The binder covers a mostly helical surface on acyl-homoserine-lactone synthase from Acetobacter indonesiensis, where leucines and a proline lie among charged side chains. The binder itself is a 63-residue miniprotein with three helices.

Target sequence: MLYQFSYVQRHAFSKAYAEMLNARAAVCQDRPEWAAHMRYPAGEDVLDHTCNPVYFVSMDEAGRHMASMRIMPTTGDTVLRHNFRDVFTNCPDITSPDVWEYSLFCSSVDTTTPSGRYAAADVTKAVCRRALESGIRQIVGVYDTGLFRIARRLGWEPSTIATDGDTGELLVGVWDVTPLTLRHIAELQLLGV

Starting binder: MLEFPEDLTPEDKKALLNALDDTEEIEAKREEFLKNGPLTPEQKKELKSMFFEKFKKHGGKLR

Every structure here is predicted, and every binding outcome is computed from those structures rather than measured. Each round mutates the working design, meaning the best binder so far, and is judged against it.

## Round 1: R30K

Arg30, in the binder's second helix, rests against target Tyr118 and Leu190 and hydrogen-bonds to the Leu190 backbone. Does R30K bind better or worse?

Result: Worse; predicted binding drops. The variant cannot be placed reliably on the target. Lysine keeps the charge but probably lacks arginine's reach and hydrogen-bonding geometry.

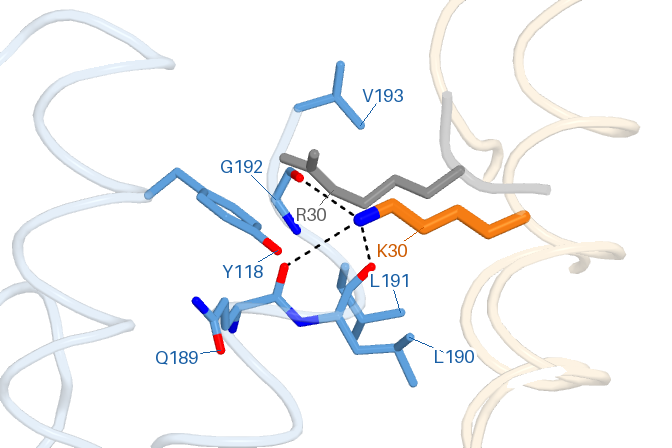
R30K, with the old side chain gray, the new one orange, and target residues including Tyr118 and Leu190 blue. The close-ups each come from a single predicted structure, whose polar contacts are dashed; a bond that most other predictions lack is treated as absent in the text.

## Round 2: M1R

Met1, at the binder's N-terminus, has no consistent target contact. Is M1R better, worse or the same?

Result: Far better, by prediction, and M1R joins the working design. Arg1 finds no lasting partner either, so its contacts do not explain the gain.

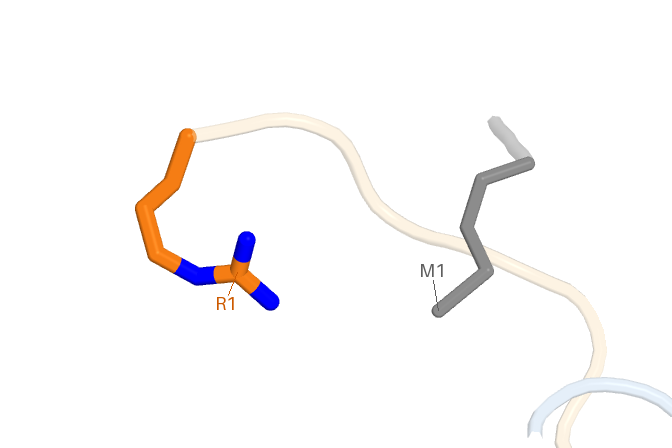
M1R, with the old binder overlaid on the new pose and no target residue close enough to show.

## Round 3: R30Y

Binder Arg30 still holds target Tyr118 and Leu190. Does binding survive R30Y intact?

Result: No, it is predicted to weaken sharply. No dependable pose emerges, perhaps because a rigid ring cannot reproduce arginine's bond to the target backbone.

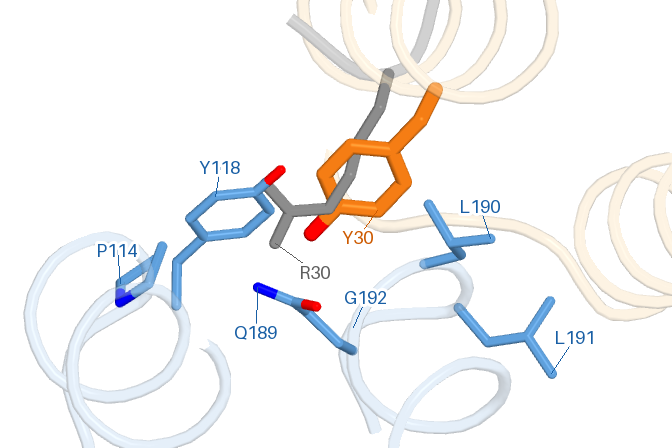
R30Y beside target Pro114, Tyr118 and Leu190.

## Round 4: L39Y/L62M

In the binder's loops, Leu39 touches target Leu191, and Leu62 makes a backbone hydrogen bond to target Arg183. Does L39Y/L62M help or hurt?

Result: It hurts; modelled binding falls steeply. The pose becomes uncertain. Tyrosine may be too bulky beside Leu191, but the two effects cannot be separated.

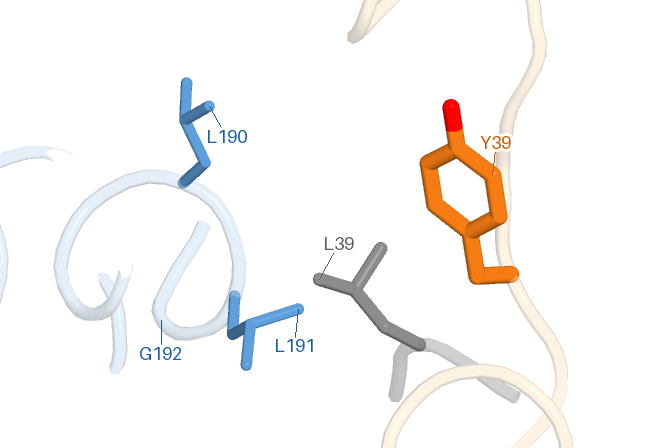
L39Y near target Leu190, Leu191 and Gly192.

## Round 5: E6S/D7M

In the binder's opening loop, Glu6 grazes target Thr178 and Leu180, while Asp7 leans on target Pro179. How does E6S/D7M compare with the working design?

Result: Worse, in the prediction. Ser6 has no regular partner and Met7 only brushes Pro179, suggesting a looser fit for this loop.

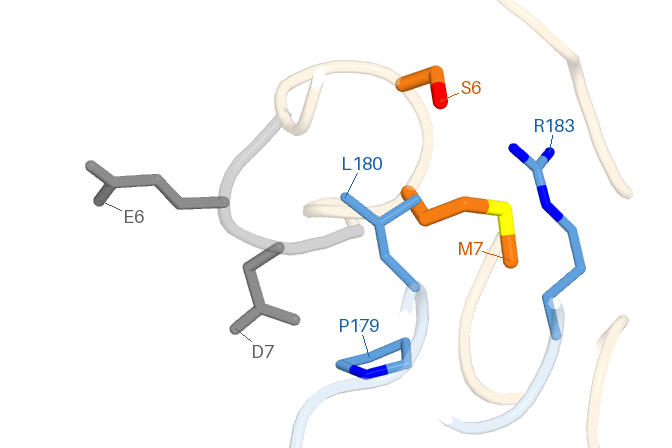
E6S/D7M near target Pro179, Leu180 and Arg183, with the old binder overlaid on the new pose.

## Round 6: R30L

R30L puts a branched hydrocarbon where binder Arg30 meets target Tyr118 and Leu190. Does binding hold up?

Result: No, computed binding is much weaker. The complex has no trustworthy arrangement. Leucine is shorter and its side chain cannot hydrogen-bond, which likely costs the link to Leu190.

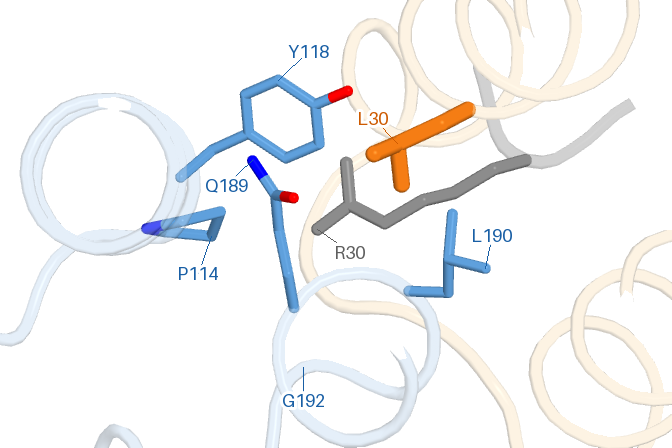
R30L with target Pro114, Tyr118 and Leu190.

## Round 7: L17Q/K44R

Binder Leu17, in the first helix, lies against target Arg129 and makes a backbone hydrogen bond to it. Lys44, in the third, touches target Leu191. Does L17Q/K44R bind better or worse?

Result: Far worse; predicted binding drops, with no clear pose. Either a polar glutamine or a broader arginine could disturb the packing.

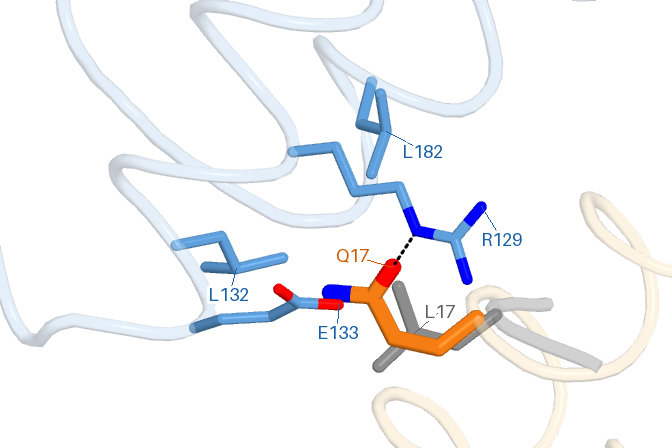
L17Q among target Arg129, Leu132, Glu133 and Leu182.

## Round 8: E31D/H58N

Binder Glu31 and His58, in the second and third helices, have no persistent target contacts. Is E31D/H58N better, worse or the same?

Result: Far worse, as modelled. The binder's placement is unresolved, and contacts offer no explanation. Aspartate and asparagine are relatively poor helix formers, so the fold may suffer.

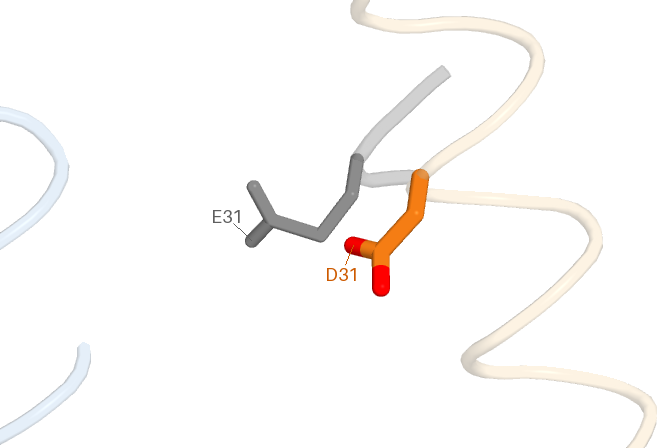
E31D, with no target residue near enough to draw.

## Round 9: K44Y

Binder Lys44 lies alongside target Leu191. Does binding survive K44Y intact?

Result: No, it is expected to weaken greatly. No reliable pose is found. Lysine's flexible carbon chain may fit against the leucine in a way a stiff ring cannot.

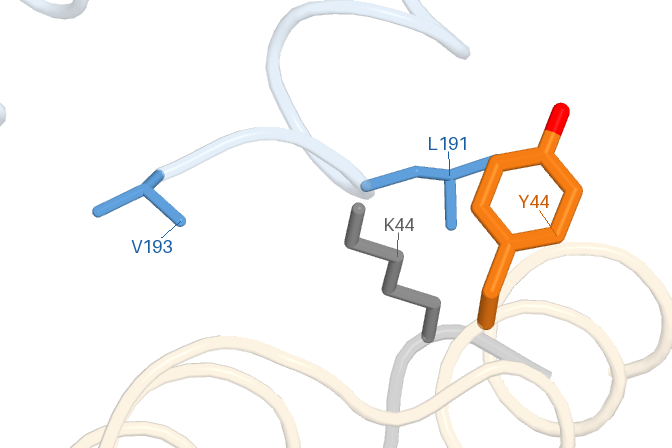
K44Y beside target Leu191 and Val193.

## Round 10: I26L/R30V

Binder Ile26 and Arg30, a helical turn apart, both touch target Leu190, and Arg30 also meets target Tyr118. Does I26L/R30V raise or lower binding?

Result: It lowers predicted binding substantially. The docking is uncertain. Losing arginine is a plausible cause given earlier rounds, though I26L may contribute.

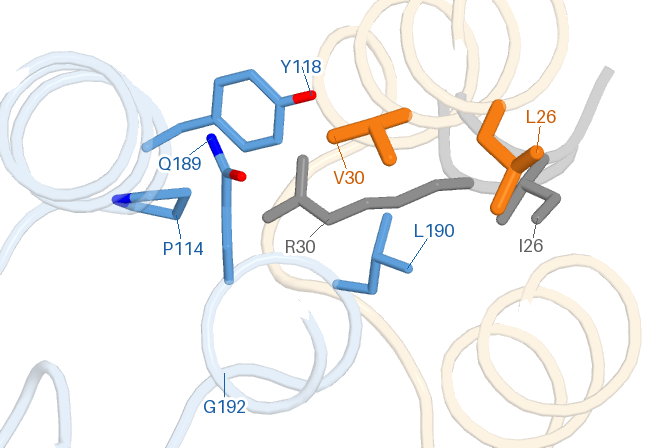
I26L/R30V near target Pro114, Tyr118 and Leu190.

## Round 11: L16I/L62A

Leu16, in the binder's first helix, nestles against target Pro179, Leu182 and Arg183. Binder Leu62 has its backbone bond to that same arginine. Where does L16I/L62A rank?

Result: Worse, by prediction. The pose shifts: Ile16 meets target Leu132 and Pro179, and Ala62 has no stable contact. Both positions lose Arg183, which may explain the drop, but neither mutation is isolated.

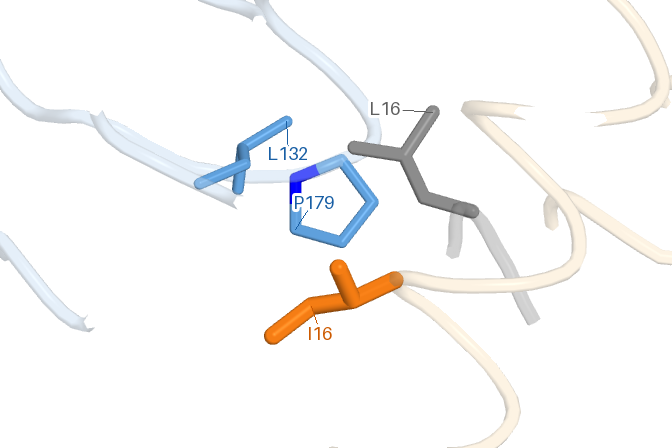
L16I beside target Leu132 and Pro179, with the old binder overlaid on the new pose.

## Round 12: K48L

Lys48, in the binder's third helix, only skims target Glu187 and Leu191. Does binding come through K48L intact?

Result: Yes, and it is predicted to improve, so K48L is kept. Leu48 sits firmly against both residues. Hydrophobic contact with Leu191 and the carbon stem of Glu187 seems to be worth more than a loosely placed positive charge.

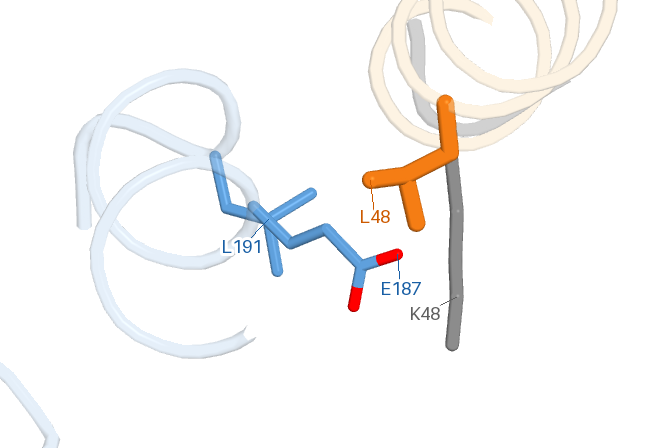
K48L beside target Glu187 and Leu191.

## Round 13: F4L/L8F

In the binder's opening loop, Phe4 has no consistent contact at this stage, while Leu8 touches target Pro179 and Leu180. Does F4L/L8F bind better or worse?

Result: Better; modelled binding improves, and both mutations carry forward. Leu4 stays unengaged and Phe8 keeps the same partners. Elsewhere, binder Leu17 gains contact with target Glu133, and binder Glu27 loses a hydrogen bond to target Tyr118. An aromatic ring may cover the proline better, but the credit belongs to the pair.

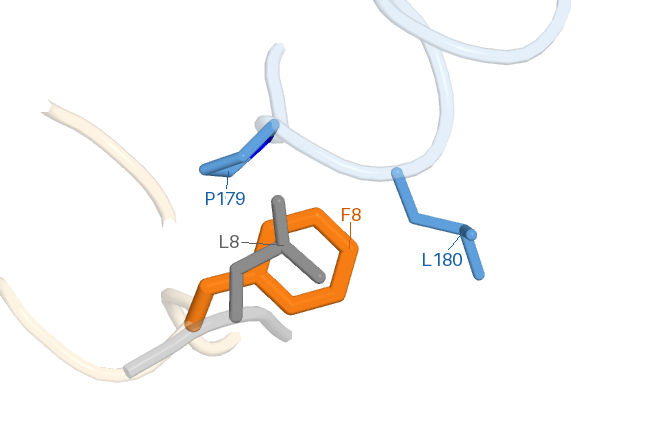
L8F beside target Pro179 and Leu180.

## Round 14: L17Q

Binder Leu17 now touches target Arg129 and Glu133, keeping its backbone bond to Arg129. Is L17Q alone better, worse or the same?

Result: Far worse, as computed. The prediction settles on no convincing pose. Glutamine could make the same backbone bond, so the loss probably reflects leucine's nonpolar fit against the stems of those charged side chains.

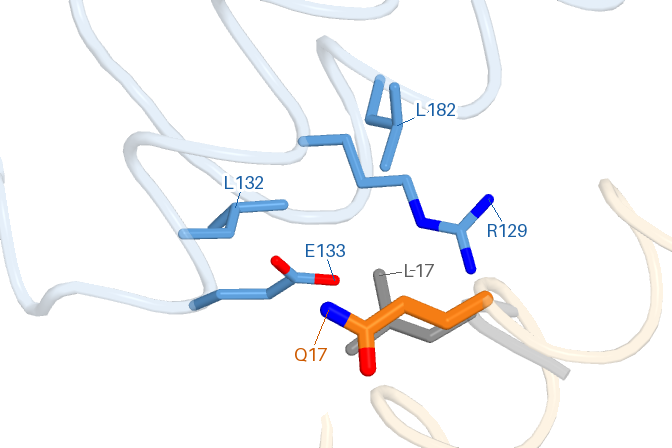
L17Q with target Arg129, Leu132, Glu133 and Leu182.

## Round 15: R1M

Binder Arg1 has no regular target partner, and R1M restores the starting residue. Does binding survive intact?

Result: Yes, predicted binding is about the same, and the working design keeps Arg1. Met1 is equally unengaged. The large gain in round 2 may therefore depend on the surrounding sequence, or be a quirk of prediction.

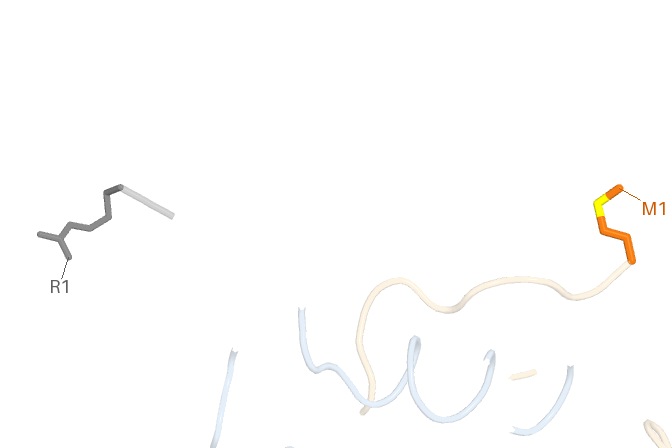
R1M, with the old binder overlaid on the new pose and no target residue within drawing range.

## Round 16: L39W

Leu39, in the loop before the binder's third helix, rests on target Leu191. Does L39W bind better or worse?

Result: Far worse; predicted binding drops, and Leu39 stays. Trp39 meets target Leu190 and Gly192 instead. Binder Glu27 regains its bond to target Tyr118, but binder Arg30 loses both its packing and its hydrogen bond with Leu190. The large ring appears to displace that arginine.

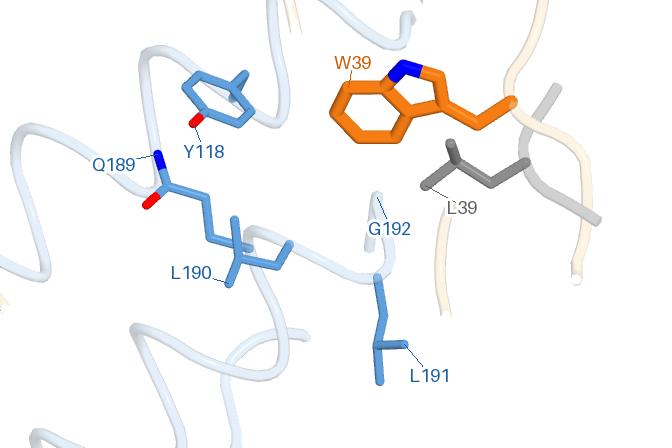
L39W near target Tyr118, Leu190, Leu191 and Gly192.

## The final design

The best design overall carries M1R/F4L/L8F/K48L. It has a confidently modelled interface and is predicted to bind far better than the start.

Final binder: RLELPEDFTPEDKKALLNALDDTEEIEAKREEFLKNGPLTPEQKKELLSMFFEKFKKHGGKLR

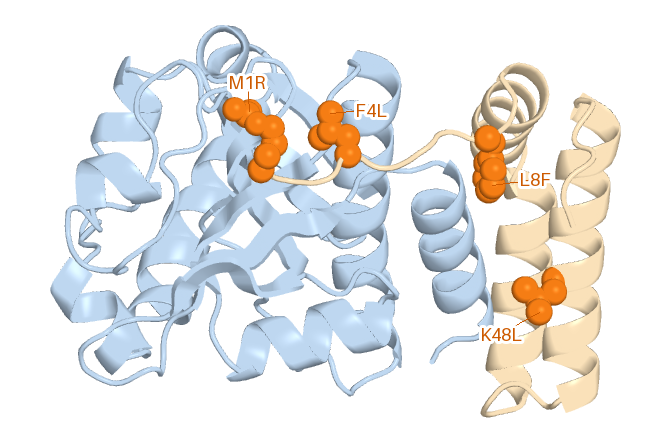
The final complex, with the target pale blue, the binder pale orange and side chains that differ from the start as orange spheres.

## What this target wants

Around target Leu190 and Leu191, the predictions favor close nonpolar packing and a well-placed hydrogen bond. Binder Arg30 supplies that bond, and no replacement tried matches it. Binder Leu39, Lys44 and Leu48 gather around Leu191, while binder Ile26 and Phe51 cover Leu190.

Across the rest of the site, the favored binder has Leu17 against target Arg129 and Glu133, with Phe8 and Leu16 over target Pro179, though those last two are tested only in paired mutations. The model also shows a salt bridge from binder Asp21 to target Arg129, and backbone bonds from binder Leu62 and Arg63 to target Arg183.

The predictions argue against bulky aromatics at binder positions 39 and 44, a polar residue at 17 and, more tentatively, poor helix formers even away from the interface. They favor keeping arginine at 30, lysine at 44, and leucine at 17, 39 and 48.